# Sequence edits in a nanobody designed against VapC

The target is the tRNA(fMet)-specific endonuclease VapC from Candidatus Venteria ishoeyi.

Target sequence: MKYMLDTNTCIYLMKGKPACVREKMLSLHGQEFFLSSIVISELWFGVFKSQQVDKNILILKCFIEPFTELTYGDAANQVYGNIRAKLQKMGTPIGSLDMLIAAHALAESACLVSNNTKEFSRVEGLVLENWIV

Starting nanobody, numbered sequentially: QVQLVESGGGLVRPGGSLRLSCAASGSLSFFSYVGWYRQAPGKQRELVARIKSSGTTNYADSVKGRFTISRDNAKNAVYLQMNSLKPEDTAVYYCNAQFGGLDEDNYWGQGTQVTVSS

Structure prediction before any mutation:
Amino acid sequence: MKYMLDTNTCIYLMKGKPACVREKMLSLHGQEFFLSSIVISELWFGVFKSQQVDKNILILKCFIEPFTELTYGDAANQVYGNIRAKLQKMGTPIGSLDMLIAAHALAESACLVSNNTKEFSRVEGLVLENWIV
Amino acid sequence: QVQLVESGGGLVRPGGSLRLSCAASGSLSFFSYVGWYRQAPGKQRELVARIKSSGTTNYADSVKGRFTISRDNAKNAVYLQMNSLKPEDTAVYYCNAQFGGLDEDNYWGQGTQVTVSS
């Protein structure tokens, strides 16, 4: 299965808290894990707003290195437009960055890992897993 | 929790060879570095060799050309081939895996003794 991680899931993995998130990921053998370029951008924002920028640059580079980055591209652009139009007609908006992440996961036919299931469940066809127990 | 178990240590004559193995109970694919450290009595633990997920390796100067690190992701294992062993290579060798993130994200094995002696 292809997995894509949202920003908060990446933060939980880097902190090792809650432990169940990292334990879950490390138990999944032979699965593919990807990071959206949108998620990576948000993680860099967290680094530059932090109190220990130089340290956190090194931490983030080490975290990202074993994952495959997926560039947000034309397939995701089209999916985003469709999803946003549908949610607007229904009056059920979700956050702007979450919309981009959801569109990217759909375009890649990936399961999105997130604990924000309230918002992401509004996106038709998006496969979700919540690793928080 | 990922557990690391070393094997392959022992007593060997100078100039001999040993192959250390490290087996992991979880996936090593997502660790930024996996590798080997060693600690001789009365000394600090020092890096011997480490390998990134990309395959990039880093060796201590004292072992370059003699030791080779490799990994087998399908078997969740890391290996250290030690050739041309010297008495100064005598130490407890520890498998290590570093997950990207905070400094406390290191996982350590319990160690395996390597003794190089006539």

All structures and binding effects described here are computed, not measured.

## Round 1: Lys52Arg/Leu102Tyr

In the binder, CDR2 Lys52 grazes target Glu65, and CDR3 Leu102 rests against target Ile59. Compared with the starting design, the paired edits produce tighter predicted binding, and both are carried forward.

Arg52 forms a salt bridge with target Glu65. Tyr102 spreads across target Met14, Lys15 and Ile59 and makes a main-chain hydrogen bond with Met14, while binder Asp103 gains a salt bridge to target Arg22. Both charge pairing and broader packing may contribute.

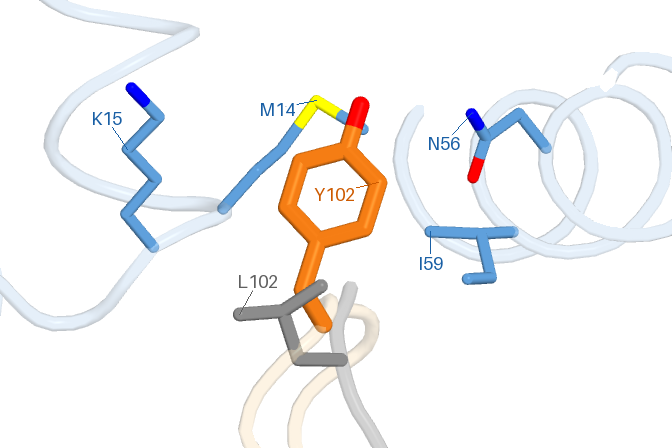
Leu102Tyr beside target Met14, Lys15, Asn56 and Ile59, with the old side chain gray, the new one orange and target residues blue. Each close-up shows one of several predicted models, with close polar atoms joined by dashes; a bond that most other predictions lack is treated as absent in the text.

## Round 2: Phe99Ala

CDR3 Phe99 nestles among target Leu13, Arg22, Met25, Leu26 and Phe63. The alanine variant is predicted to bind far worse than the best design so far and is discarded. It cannot be placed reliably on the target, plausibly because a methyl group leaves this largely hydrophobic site unfilled.

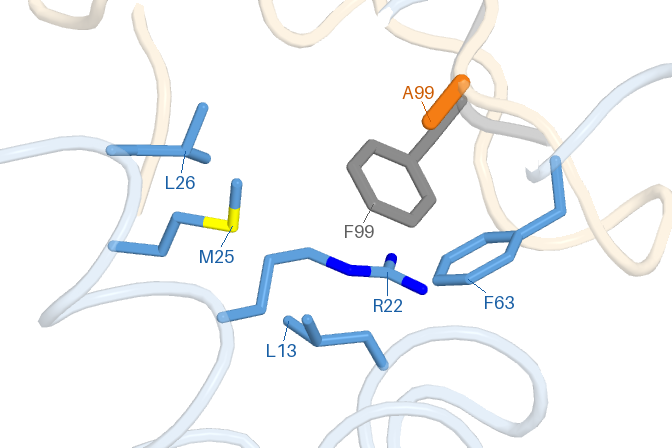
Phe99Ala with target Leu13, Arg22, Met25, Leu26 and Phe63.

## Round 3: Ser32Leu/Gly100Tyr

CDR1 Ser32 touches target Cys62 and hydrogen-bonds to its backbone, while CDR3 Gly100 skims target Met14 and Phe63. Predicted binding improves greatly, and both edits are kept.

Leu32 gives up the hydrogen bond but packs against target Cys62 and Glu65, and Tyr100 also reaches Cys62. The larger side chains probably bury more of this helix, although their contributions cannot be separated.

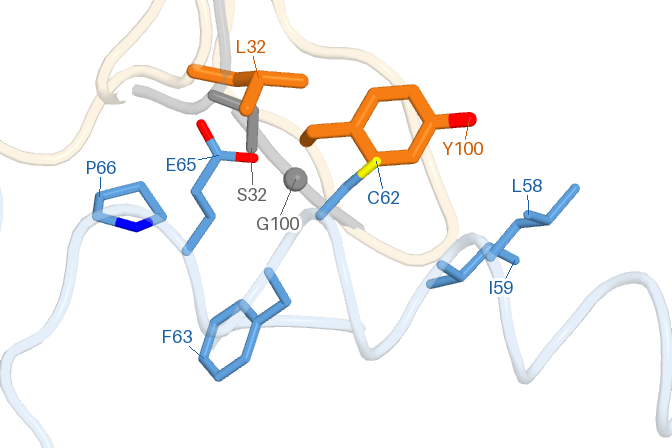
Ser32Leu/Gly100Tyr with target Ile59, Cys62, Phe63, Glu65 and Pro66.

## Round 4: Tyr100Asn/Asp103Gly

In CDR3, Tyr100 contacts target Cys62 and Asp103 pairs with target Arg22. The prediction places this variant below the best design so far, which is retained. Asn100 still meets Cys62, but Gly103 has no salt bridge and only brushes target Met14. Losing either the ring or the charge could account for the decline.

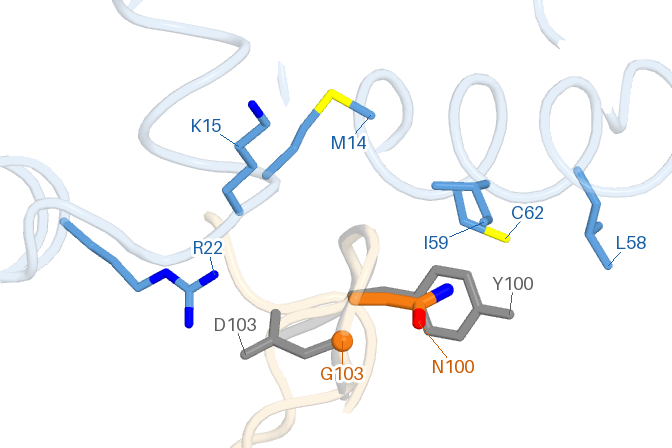
Tyr100Asn/Asp103Gly with target Met14, Arg22, Ile59 and Cys62.

## Round 5: Phe30Lys/Tyr107Lys

CDR1 Phe30 lies against target Met25, Leu26, Phe33 and Phe67, and CDR3 Tyr107 touches Leu26. Against the best design so far, the double lysine variant ranks far lower in predicted binding and is dropped. No dependable bound arrangement emerges. Bringing charge onto a nonpolar surface is a likely cost, though neither edit is tested alone.

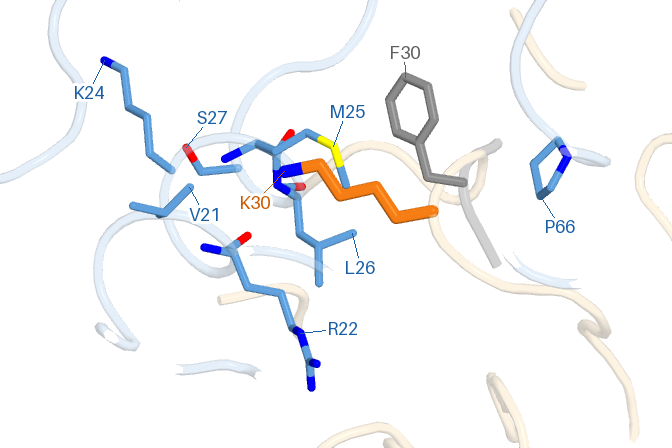
Phe30Lys, laid onto the earlier design's pose, near target Arg22, Met25, Leu26 and Pro66.

## Round 6: Arg52Tyr/Asp105Glu

Binder Arg52 and CDR3 Asp105 form salt bridges with target Glu65 and Arg22, respectively. The substitutions sharply reduce predicted affinity and are not kept.

Glu105 preserves its bridge, whereas Tyr52 makes no lasting contact, and binder Leu32 and Ser53 lose packing against target Glu65 and Pro66, respectively. This suggests that position 52 is the more damaging change.

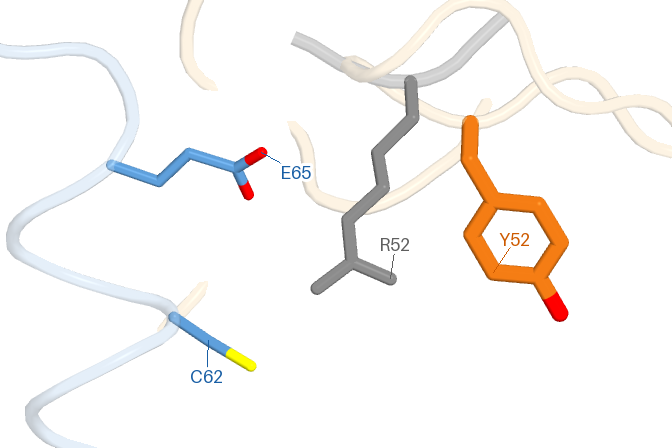
Arg52Tyr with target Cys62 and Glu65.

## Round 7: Arg52Tyr/Gly101Asn

Tyrosine again replaces Arg52, the partner of target Glu65, now alongside an edit to CDR3 Gly101, which lightly touches target Met14 and Ile59. The pair produces much looser predicted binding than the best design so far and is rejected.

The complex is too uncertain for contacts to be read. The shared edit points again to the lost arginine, although asparagine may also crowd the loop.

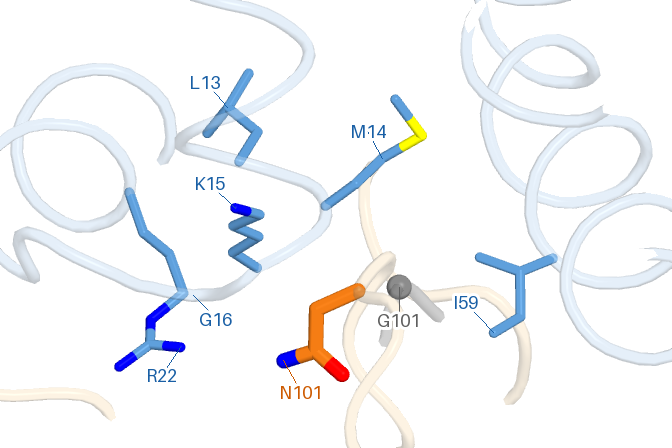
Gly101Asn with target Met14, Lys15, Arg22 and Ile59.

## Round 8: Ser27Arg

CDR1 Ser27 shares a main-chain hydrogen bond with target Leu26 and touches target His29. The arginine variant is expected to bind worse, so serine stays. Arg27 keeps that bond and adds another to the backbone of target Gln31, but leaves His29. The new bond may not repay the cost of accommodating a long, flexible side chain.

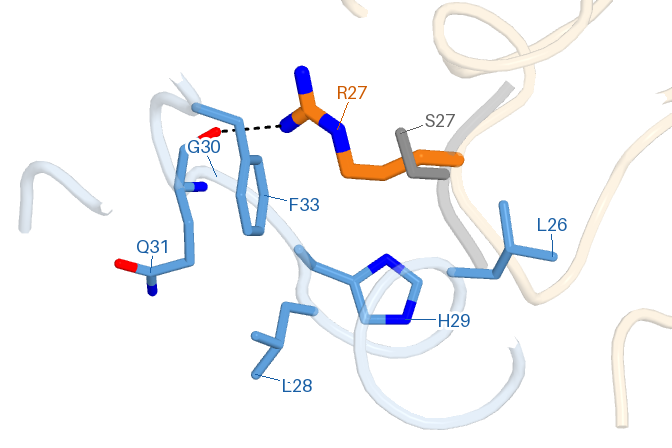
Ser27Arg with target Leu26, His29 and Gln31.

## Round 9: Phe30Leu

Binder Phe30 occupies the patch formed by target Met25, Leu26, Phe33 and Phe67. With leucine, modelled binding improves, and the edit is carried forward.

Leu30 touches the same residues. Framework Asn76 now packs against and hydrogen-bonds to target His29, while binder Ser27 leaves His29 and Tyr100 leaves target Cys62. A smaller hydrophobic side chain may let the nanobody settle more favorably.

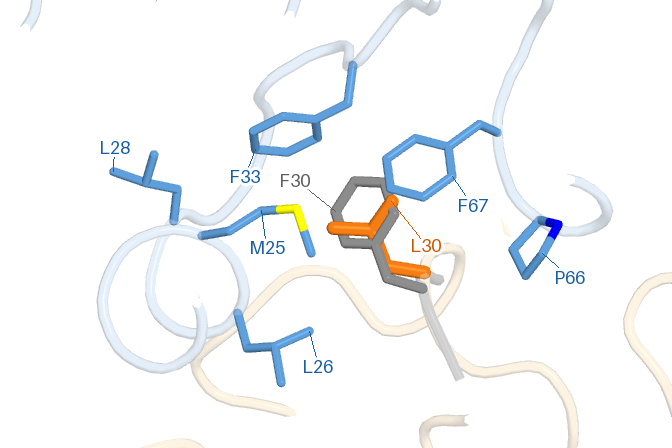
Phe30Leu with target Met25, Leu26, Phe33 and Phe67.

## Round 10: Ser27Phe

In the current model, the main chain of binder Ser27 bonds to that of target Leu28. Computation places Ser27Phe below the best design so far, and it is set aside.

Phe27 bonds to target Leu26 instead and contacts target His29, Gln31 and Phe33, while binder Asn76 loses its hydrogen bond to His29. As with arginine, bulk here seems to disturb the fit around His29.

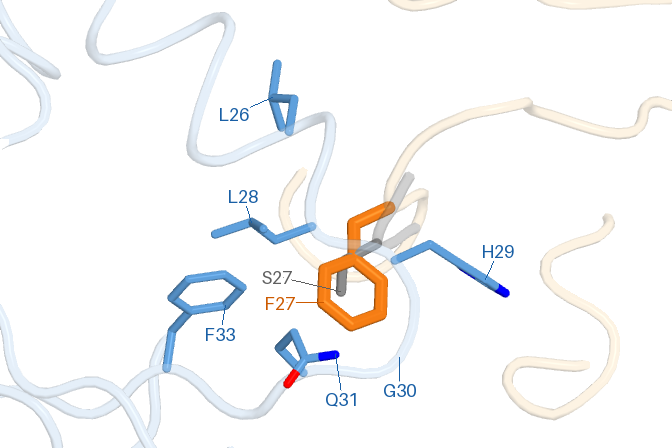
Ser27Phe with target Leu26, Leu28, His29, Gln31 and Phe33.

## Round 11: Tyr102Leu

This reversion removes the binder tyrosine that covers target Met14, Lys15 and Ile59. It ranks lower in predicted binding than the best design so far, so Tyr102 remains. Leu102 keeps the same partners and main-chain bond, but binder Asn76 disengages from target His29. The result supports tyrosine in its own right, perhaps because its broad ring covers the site more fully.

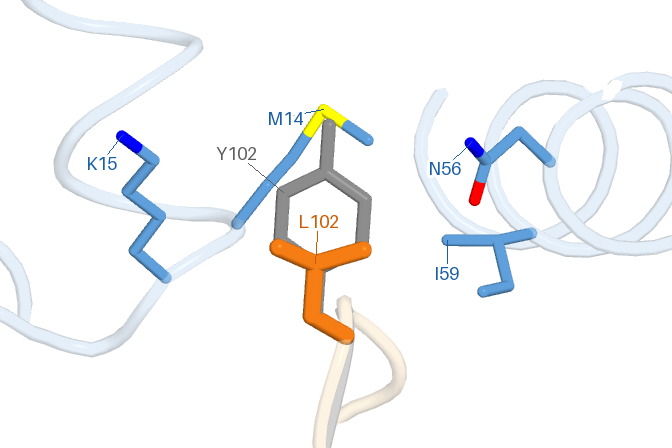
Tyr102Leu with target Met14, Lys15, Asn56 and Ile59.

## Round 12: Leu32Met/Tyr102Phe

Binder Leu32 meets target Cys62 and Glu65, and Tyr102 meets target Met14, Lys15 and Ile59. These substitutions reduce computed affinity and are not adopted. Both new residues retain those partners, so the contacts do not explain the decline.

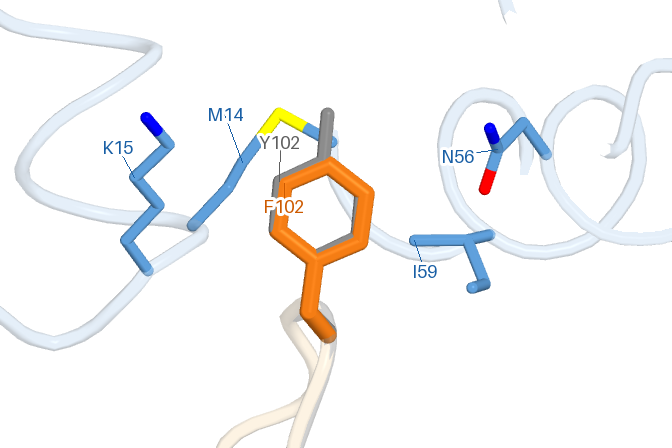
Tyr102Phe with target Met14, Lys15, Asn56 and Ile59.

## Round 13: Thr57Ile/Glu104Val

Neither CDR2 Thr57 nor CDR3 Glu104 contacts the target consistently. The edits produce tighter predicted binding than the best design so far, and both are kept. Ile57 and Val104 also lack stable contacts, although binder Tyr100 returns to target Cys62. The effect is presumably indirect, perhaps through loop shape or the removal of a negative charge.

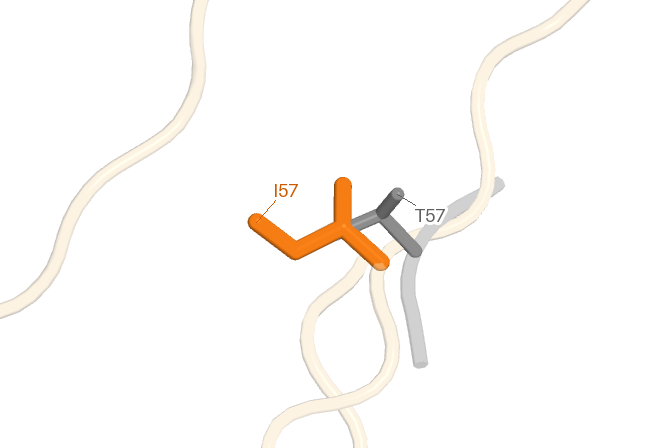
Thr57Ile, with no target residue close enough to be drawn.

## Round 14: Arg52Lys/Tyr100Gly

Binder Arg52 both packs and pairs with target Glu65, while Tyr100 rests on target Cys62. With both starting residues restored, the variant is predicted to bind far worse and is discarded.

Lys52 keeps the salt bridge without the packing, Gly100 only grazes target Arg22 and Phe63, and binder Leu32 loses a contact with target Pro66. Because charge is preserved, reduced packing is the likelier cause.

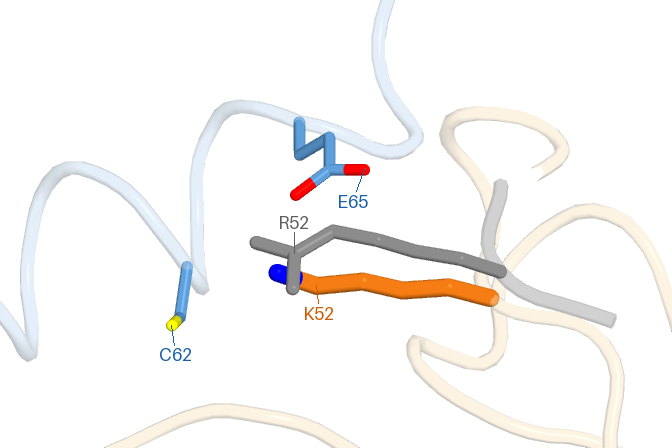
Arg52Lys with target Cys62 and Glu65.

## Round 15: Leu30Tyr

Binder Leu30 sits among target Met25, Leu26, Phe33 and Phe67. Predicted binding holds about steady with tyrosine, and leucine is retained. Tyr30 trades target Leu26 for Pro66 and hydrogen-bonds to the backbone of target Phe33, so gains and losses appear to cancel.

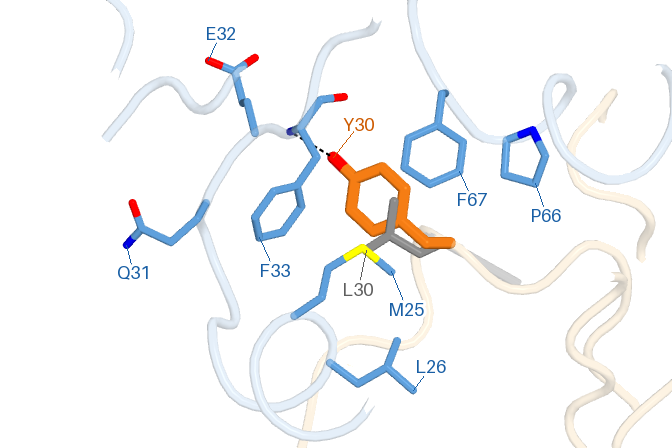
Leu30Tyr with target Met25, Leu26, Phe33, Pro66 and Phe67.

## Round 16: Leu32Ile

Binder Leu32 spans target Cys62, Glu65 and Pro66. The prediction puts the isoleucine variant below the best design so far, and leucine stays. Ile32 keeps Cys62 and Glu65 but misses Pro66, suggesting that branching nearer the backbone fits this surface less well.

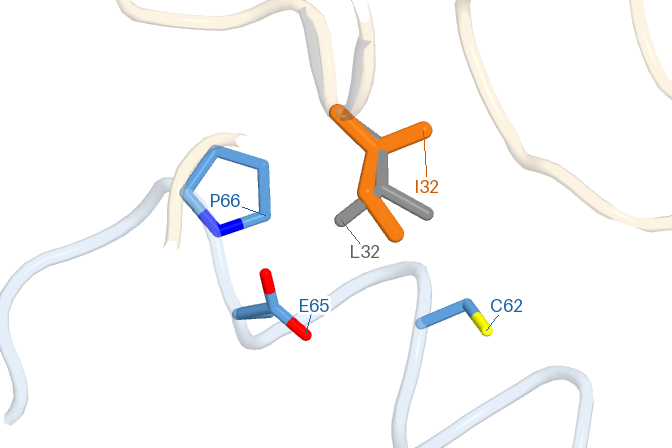
Leu32Ile with target Cys62, Glu65 and Pro66.

## Round 17: Ser53His/Asp103Ser

CDR2 Ser53 hydrogen-bonds to target Glu65 and touches Pro66, while binder Asp103 by now only skims target Met14. The substitutions are roughly neutral for predicted affinity and are not carried forward. His53 packs against target Glu65 and Pro66, possibly offsetting the lost hydrogen bond. Ser103 makes no persistent contact, but there is little to lose there.

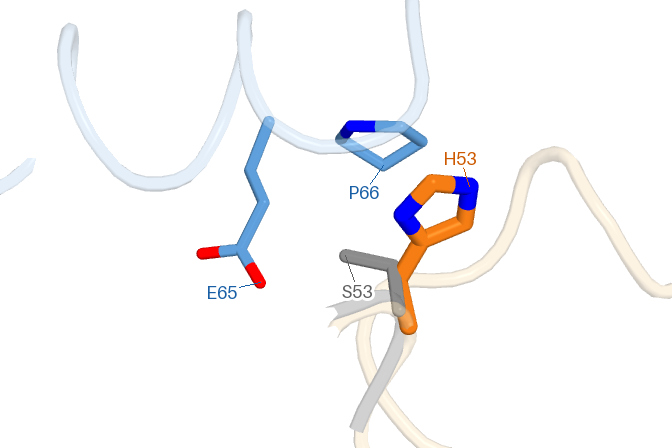
Ser53His with target Glu65 and Pro66.

## The resulting design and what the predictions favor

The best design overall comes from round 13 and carries Phe30Leu/Ser32Leu/Lys52Arg/Thr57Ile/Gly100Tyr/Leu102Tyr/Glu104Val. It is predicted to bind far better than the starting nanobody, with a confidently modelled interface.

Final sequence: QVQLVESGGGLVRPGGSLRLSCAASGSLSLFLYVGWYRQAPGKQRELVARIRSSGTINYADSVKGRFTISRDNAKNAVYLQMNSLKPEDTAVYYCNAQFYGYDVDNYWGQGTQVTVSS

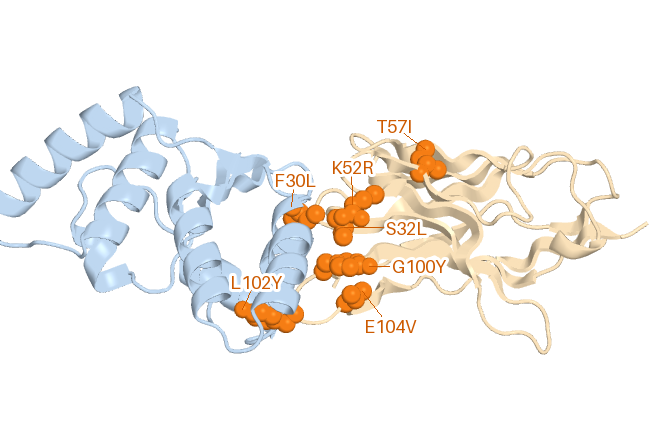
The final complex, with the target pale blue, the binder pale orange and side chains that differ from the start as orange spheres.

The predictions favor hydrophobic coverage of the target's helices. The binder does best with Phe99 against target Leu13, Met25 and Phe63, and with leucine or tyrosine at position 30 against target Met25, Phe33 and Phe67. Leu32 and Tyr100 suit the surface around target Cys62, and Tyr102 suits target Met14, Lys15 and Ile59. Binder Ile57 and Val104 are favored as a pair, without steady contact.

Polar contacts complete the modelled interface. Binder Arg52, supported by Ser53 and the Ser54 backbone, engages target Glu65. Binder Asp105 pairs with target Arg22, and the small Ser27 bonds through its main chain to target Leu26.

The predictions disfavor alanine at binder position 99, bulk at 27, isoleucine at 32 and leucine at 102. On evidence from combined edits only, they also argue against lysines at 30 and 107 and against replacing Arg52 or Tyr100.